Designing a nanobody against a LytTR family regulator

The target was a LytTR family transcriptional regulator from Emticicia.

Target sequence: MKTPIPNVHFPMIESGRIQIRGDRGKIKLPIKNILFLESEINYTIIYTTDGKKYLSAYTLGIYETLLTSKAEFVRTHRDTLVNMNHAETVEMHEDRRGMIKLNTGKQIQVSRRKIRMVIERNNELMRA

Starting nanobody sequence: QVKLEESGGGLVQAGRSLRLSCAASEHLSSFLGLGWFRQAPGKERESVAVISYSSGSTSYADSVKGRFTISRDNAKKTLYLQMNSLKPEDTAVYYCAALEKRRPNEISWGQGTQVTVSS

Backbone model:
């Protein structure tokens, strides 16, 4: 399996879209269509509402810094950044671990450290 | 952690030019990449121009292509943004950003410099 060459600069974000490399050149991905992002070693996998996924050479931390706004994107786990606009429910278990169920049915684990913040952000989004 | 200090912002008439500077506390070879971002009131922070340190490869937002030029002076540890043919839509706080080789999971930001373009 060939490893993608890392980009050594920042991703371009403009007009609510993020530019990534695709098979046939650059793709401008609407940020609102991003469900969640996962870290995979030195890469980020971007999952979208249409069921596609995109491989990016930027780290999850760079995406967190660029995508985090008031209540939309939240770091839920060391390896996961979730677009809370697609969250259907947020549950906290008795051991204080959590689960986000996305509108697509996908379930995302939330670490004990993050569950309080995630619940607060979800409540803020529901009030808006 | 690197310190970044922007300067050169101000009030300028549409059609005029302005050059922003960003002084870094470390040699630019400490970075994988450097860039300029901007944030207008009530809007999300957007990319303006970015440059890879090693290759010199650049990327620009579509809204600034042909008008803005990113450059650097390694001896002065300074990143520049030349902004020509300024428009009222360019009004924003402009931030210098650096991606340090030693901290590849986070972006270092300057405090920002205001650019206001009057019609």
């Amino acid at each position: 399996m060939k490893t993608p060459i890392p980009n050594v600069h920042f991703p371009m974000i403009e007009s609510g879209r993020i530019q990534i490399r695709g098979d046939r050149g650059k793709i401008k991905l609407p940020i609102k269509n991003i469900l969640f992002l996962e870290s995979e070693i030195n890469y980020t996998i971007i999952y979208t509402t249409d069921g596609k996924k995109y491989l990016s050479a930027y780290t999850l931390g760079i995406y967190e810094t660029l995508l985090t706004s008031k209540a939309e994107f939240v770091r839920t786990h060391r390896d996961t950044l979730v677009n809370m606009n697609h969250a259907e429910t947020v549950e906290m278990h008795e051991d204080r671990r959590g689960m986000i169920k996305l509108n697509t049915g996908k379930q995302i684990q939330v670490s004990r450290r993050k569950i309080r913040m995630v619940i607060e952000r979800n409540n803020e989004l529901m009030r808006a | 952690q690197v310190k970044l200090e922007e300067s050169g912002g101000g009030l300028v008439q549409a059609g005029r030019s302005l050059r922003l500077s960003c002084a870094a506390s470390e040699h630019l070879s400490s970075f994988l990449g450097l860039g300029w971002f901007r944030q207008a009131p009530g809007k999300e922070r957007e990319s303006v121009a970015v440059i890879s340190y090693s290759s010199g490869s650049t990327s620009y937002a579509d809204s600034v292509k042909g008008r803005f030029t990113i450059s650097r002076d390694n001896a002065k540890k300074t990143l520049y943004l030349q902004m020509n043919s300024l428009k009222p839509e360019d009004t924003a706080v402009y931030y210098c950003a650096a991606l340090e080789k030693r901290r590849p999971n986070e972006i270092s930001w300057g405090q920002g410099t205001q650019v206001t373009v009057s019609s």

All structures and outcomes here were computed predictions, and none was checked by experiment.

The first candidate, S29D/P104G/E106T, was compared with the starting design, the initial incumbent, and its predicted binding was judged worse. Binder positions 29 in CDR1 and 106 in CDR3 made no lasting contact before or after. In CDR3, P104 had grazed target T59 and I62. The glycine formed a backbone hydrogen bond to T59, but neighbouring binder N105 lost its own bond to that residue. Exchanging a rigid proline for glycine may have loosened the loop, although the substitutions could not be judged separately.

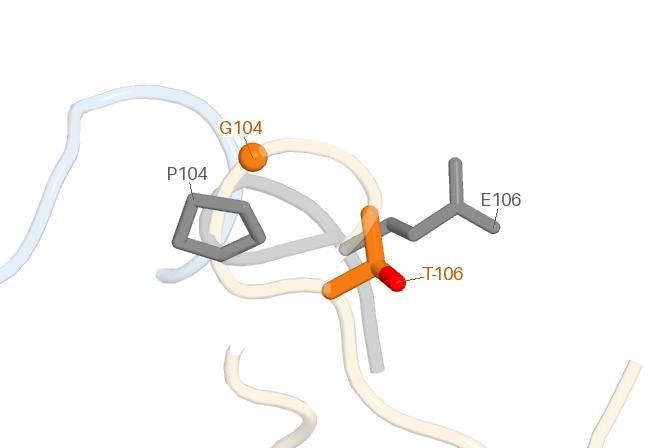
P104G and E106T, with no target residue near enough to draw; in the close-ups, old side chains are gray, new ones orange and target residues blue. Dashes in these pictures mark polar contacts in a single prediction; some don't hold up in repeat predictions, and the text doesn't count them.

The L32R/L99P candidate showed reduced binding in the prediction. Binder position 32 in CDR1 only exchanged one marginal contact for others. In CDR3, L99 had rested against target F10 and I62, whereas proline met F10 and Y58 and no longer reached I62. Framework W109 also lost target L66. Since I62 and L66 are hydrophobic helix residues, poorer coverage of that surface was a plausible cost.

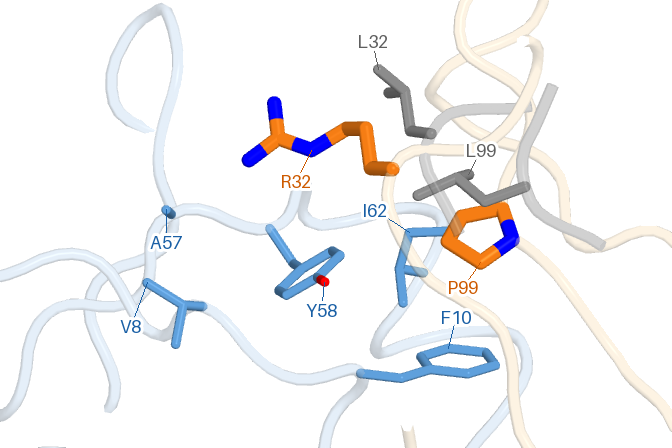
L99P and L32R with target V8, F10, A57, Y58 and I62.

Carrying G35V/P104W/N105D, the binder was expected to attach far less firmly. Binder G35 in CDR1 had lain at the edge of target F10, while P104 and N105 had faced target T59. The candidate could not be placed reliably, so its new contacts were unknown. Glycine has no side chain, and valine may have needed more room than F10 left, but the CDR3 substitutions could also have contributed.

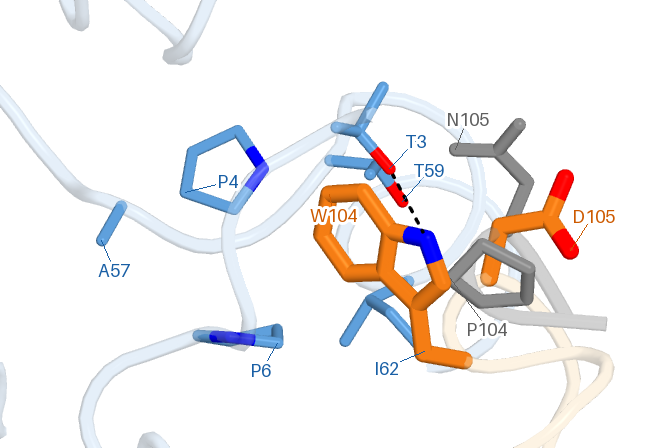
P104W and N105D with target residues including A57, T59 and I62.

The G33V/L34F/S59P substitutions severely compromised predicted affinity. In CDR1, G33 had skimmed target V8, H9 and F10, with L34 also close to F10, while S59 in CDR2 had lain against target M12. No dependable complex emerged. Added bulk could have crowded the target loop, and proline, which lacks a backbone hydrogen bond donor, could have distorted CDR2.

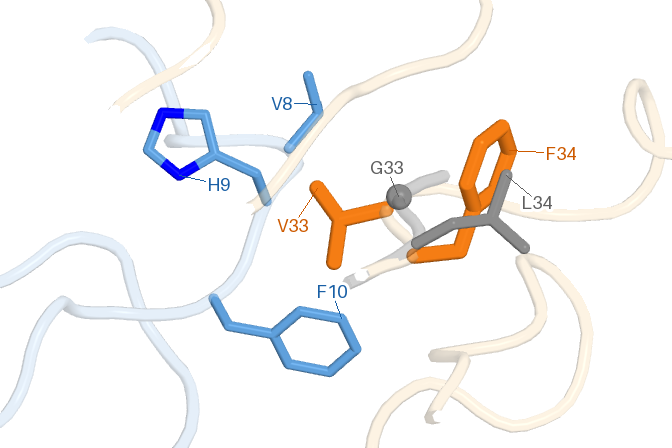
G33V and L34F, laid onto the incumbent's pose, with target V8, H9 and F10.

Set against the incumbent, L32Q/G33F/S52A was judged far worse in predicted binding. Binder L32, G33 and the CDR2 residue S52 had all made glancing contact with the target loop around V8. The candidate's position on the target was uncertain. A large aromatic ring at binder position 33 might have obstructed the approach of that loop.

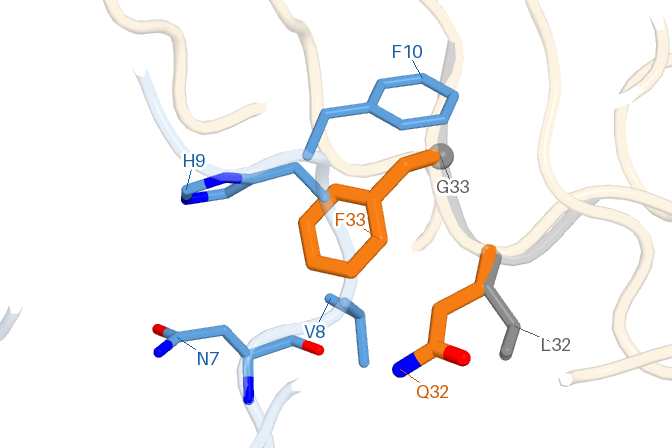
G33F and L32Q, laid onto the incumbent's pose, with target N7, V8, H9 and F10.

The L32F/A98P/I107G candidate showed greatly reduced modelled binding. In CDR3, A98 had only grazed target F10, but I107 had spanned F10 and the target helix residues I62, T65 and L66. No trustworthy arrangement was found afterwards. Removing a hydrophobic side chain that bridged loop and helix was a likely cost, though proline at binder position 98 might also have bent the base of CDR3.

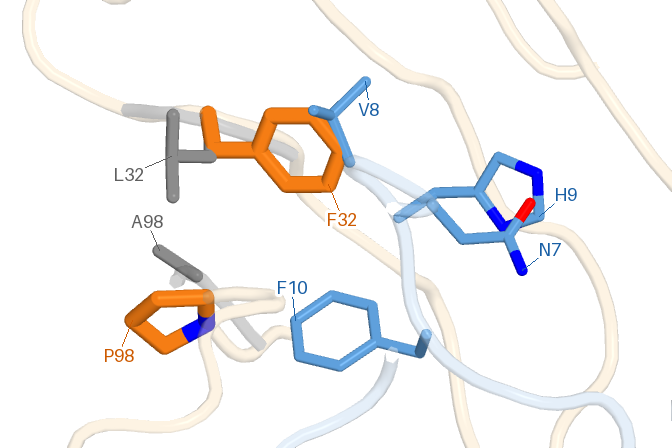
L32F and A98P, laid onto the incumbent's pose, with target N7, V8, H9 and F10.

With L32Y/L99A, the binder was predicted to hold the target far less firmly. Binder L32 had brushed target V8, and the tyrosine found no stable partner. Binder A99 still met target F10 but, like proline before it, fell short of I62. Framework E46 also lost its packing against target E14. This suggested that leucine's reach mattered, although such modest contact changes did not fully explain so large a drop.

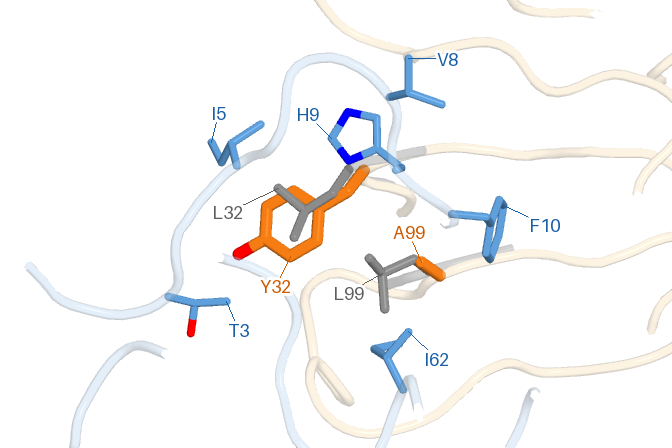
L99A and L32Y with target residues including V8, H9, F10 and I62.

The G35E/S54L pair sharply lowered computed affinity. Binder S54 in CDR2 had no regular partner, G35 had sat just beside target F10, and the candidate gave no reliable complex. Glutamate would have brought both bulk and charge next to a nonpolar ring, making position 35 the likelier culprit.

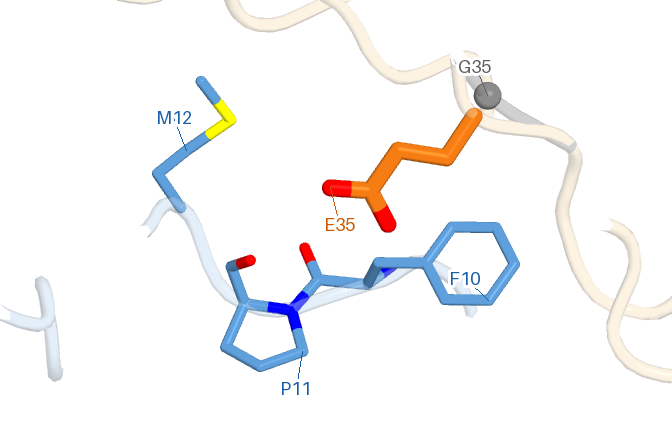
G35E, laid onto the incumbent's pose, with target F10, P11 and M12.

When L34F/A97V was weighed against the incumbent, its predicted binding was worse. Binder position 34 remained at the fringe of target F10, and valine at position 97 in CDR3 lay against that ring as alanine had. Elsewhere, framework S47 lost its hydrogen bond to the backbone of target P11, and W109 parted from target L66. The larger side chains gained no new partner and may have nudged the framework out of place.

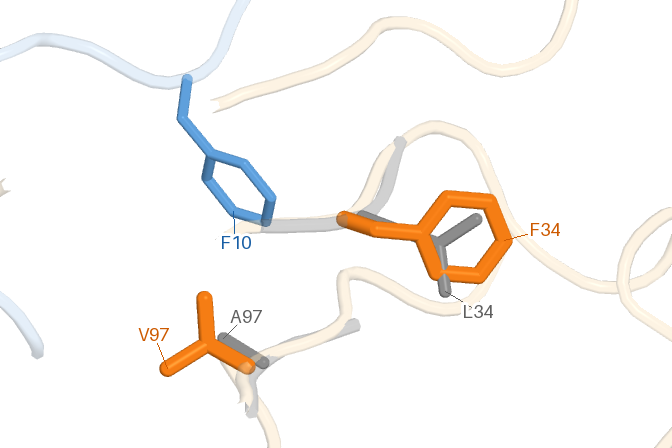
A97V and L34F with target F10.

The A97Y/A98V candidate showed much weaker predicted binding. Binder A97 had directly contacted target F10, with A98 at its margin, and after both were enlarged no credible complex remained. Together with the valine result at position 97, this suggested that the space around F10 was already well filled.

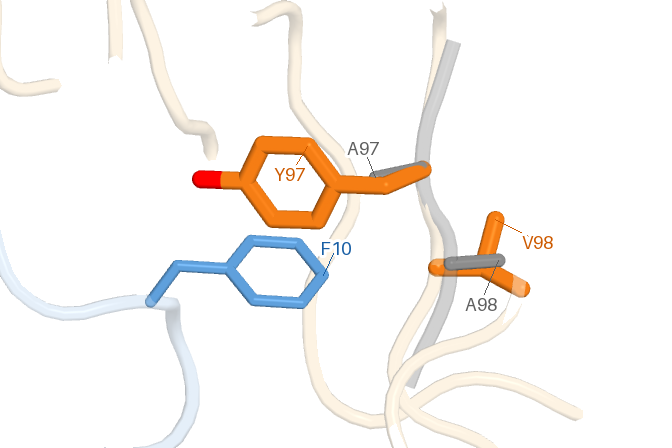
A97Y and A98V, laid onto the incumbent's pose, with target F10.

Carrying L32Q/G33D/S57I, the binder was expected to attach more firmly, and this candidate became the incumbent. Where binder G33 had merely skimmed the target loop, D33 lay against target H9, F10 and Y58 and hydrogen bonded to Y58 and the F10 backbone. A short carboxylate can accept bonds from a tyrosine hydroxyl and a backbone amide, which may explain why aspartate suited a site where valine and phenylalanine apparently did not. In CDR2, I57 added a hydrophobic contact with target V8 that serine had lacked, while binder Q32 only brushed target Y58.

Binder L99 also gained target Y58, and binder S59 reached target H9 and Q19, although binder F37 and A97 drew away from target F10. The contacts pointed to D33 and I57, but no substitution was tested alone.

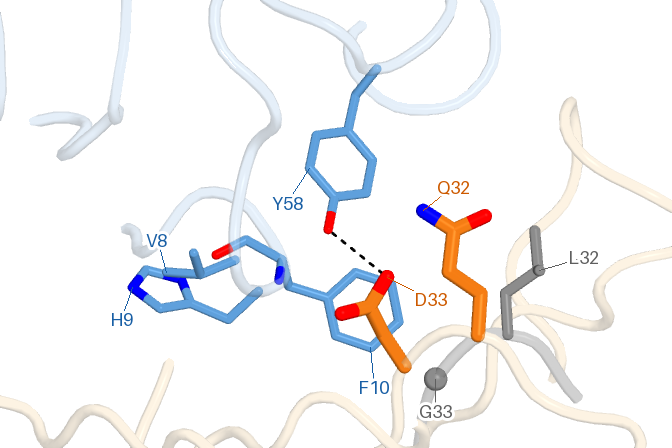
G33D and L32Q with target V8, H9, F10 and Y58.

On this new background, S55R/L99S/P104G compromised predicted affinity. In CDR2, R55 replaced a faint contact with target V8 by a hydrogen bond to the backbone of target N7. However, binder S99 kept only target F10, giving up Y58 and I62, and binder G104 lacked the backbone bond to target T59 that proline made in the incumbent. The new polar contact apparently could not repay these losses.

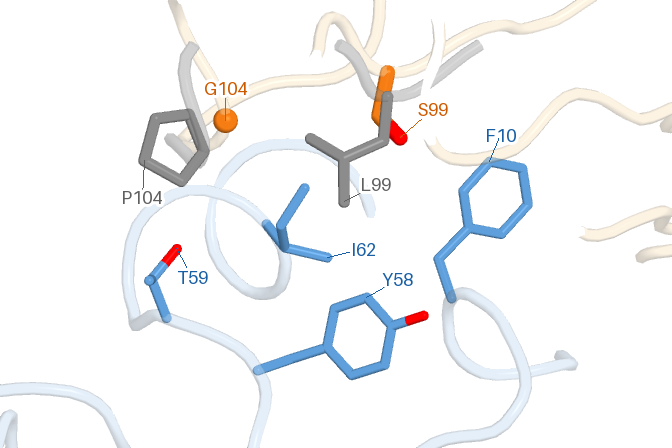
L99S and P104G with target F10, Y58, T59 and I62.

The D33Q/A98I/I107V candidate was assessed against the incumbent, and its modelled binding was far worse. It could not be positioned with any certainty. Glutamine is longer than aspartate and uncharged, so it may have missed the bonds to target F10 and Y58. Isoleucine added bulk near F10, and valine shortened the side chain that had reached the target helix. Any of these could have been responsible.

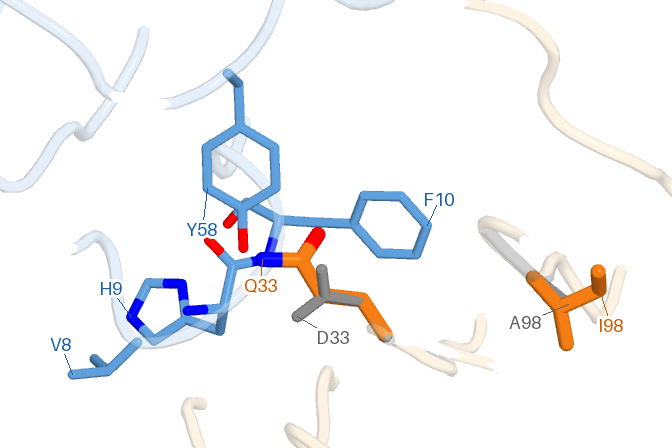
D33Q and A98I, laid onto the incumbent's pose, with target V8, H9, F10 and Y58.

The Q32E/N105F candidate showed a large reduction in predicted binding. Binder F105 leaned on target T59 but could not supply asparagine's hydrogen bond. Binder position 32 stayed peripheral, now near target H9, while its neighbour D33 shifted toward target V8 and H9 and lost Y58. Adjacent negative charges may have rearranged CDR1, though their effect could not be separated from that of the phenylalanine.

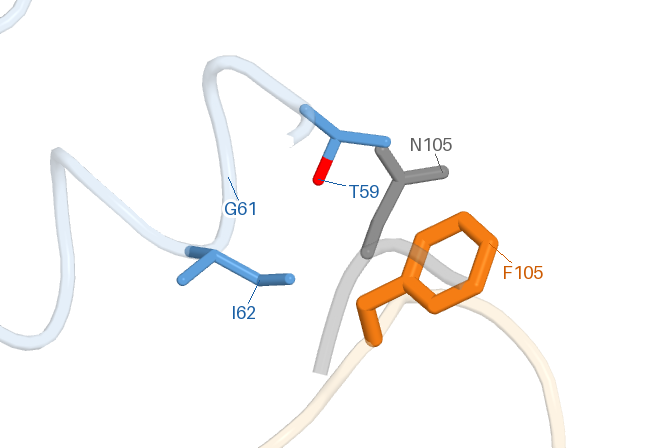
N105F with target T59, G61 and I62.

With D33A/I57E, the binder was predicted to attach less firmly. Binder A33 still touched target F10 but lost H9, Y58 and the hydrogen bonds that aspartate had made. Binder E57 lay against target H9 instead of V8. A methyl group cannot accept hydrogen bonds and glutamate is a poor partner for valine, so the result supported the value of D33 and I57 taken together.

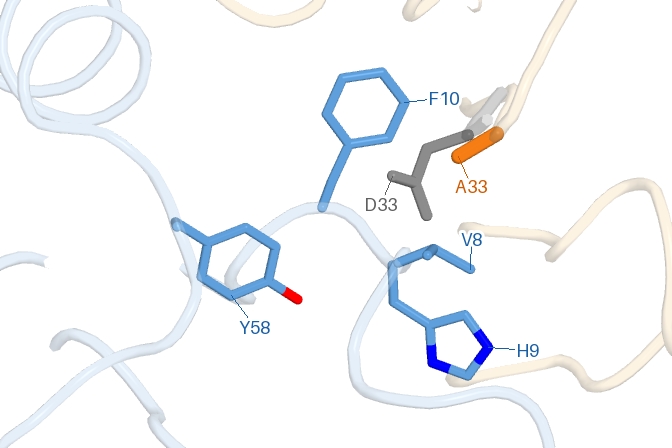
D33A with target V8, H9, F10 and Y58.

The S52G/N105Q substitutions boosted predicted affinity and were carried into a new incumbent. Binder S52 had only grazed target V8, whereas G52 formed a hydrogen bond with it, backbone to backbone. Binder S55 also bonded to the V8 backbone, binder S59 switched its hydrogen bond from target Q19 to H9, and framework F37 regained target F10. Removing a side chain probably let CDR2 settle closer to the loop. Binder Q105 gave up asparagine's bond to target T59 and only skirted T59, G61 and I62, so the contacts favored glycine as the explanation without proving it.

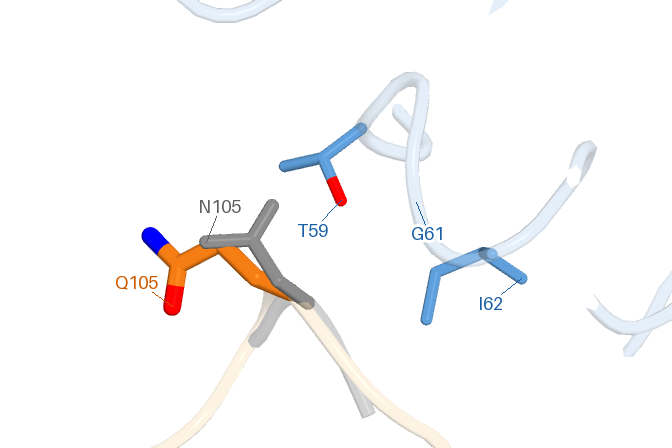
N105Q with target T59, G61 and I62.

Compared with that incumbent, L34F/G35K/Q105N was judged far worse in computed binding. Binder L34 and G35 had bordered target F10, Q105 had lain loosely near target T59, and the candidate yielded no reliable placement. Asparagine at position 105 had been tolerated in earlier incumbents, so suspicion fell on the added bulk beside F10, especially the long, charged lysine.

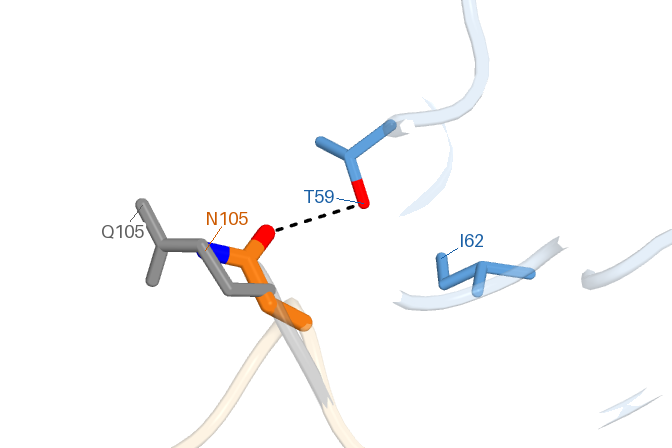
Q105N with target T59 and I62.

The best design overall carried L32Q/G33D/S52G/S57I/N105Q. It was predicted to bind far better than the starting nanobody, and its interface was modelled with confidence.

Final sequence: QVKLEESGGGLVQAGRSLRLSCAASEHLSSFQDLGWFRQAPGKERESVAVIGYSSGITSYADSVKGRFTISRDNAKKTLYLQMNSLKPEDTAVYYCAALEKRRPQEISWGQGTQVTVSS

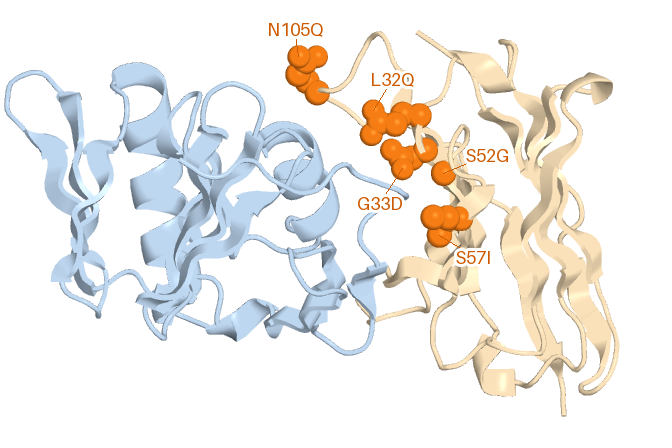
The whole final complex, with the target pale blue, the binder pale orange and the side chains that differ from the start as orange spheres.

Taken together, the predictions favored a binder that covered target F10 and the helix residues I62, T65 and L66 with hydrophobic side chains. Binder F37, V50, A97, L99, I107 and W109 shared that job. Framework S47 paired its backbone with target I13, and binder A61, D62 and S63 met target E14, although these positions were never varied. Along the target loop from V8 to F10, the favored combination was aspartate at binder position 33 to bond with the F10 backbone and target Y58, glycine at 52 to allow a close backbone approach, and a hydrophobic residue such as isoleucine at 57. The glutamines at 32 and 105 made little contact, and their own value remained uncertain.

The predictions disfavored every candidate that enlarged binder L34, G35, A97 or A98 around target F10, and every one that shortened L99 or I107. Replacing P104 or removing D33 also accompanied weaker predicted binding. Because substitutions always came in groups, these were trends rather than isolated effects, but they favored leaving room for F10, keeping hydrophobic reach to the helix, and offering hydrogen bonds to the backbone of the target loop.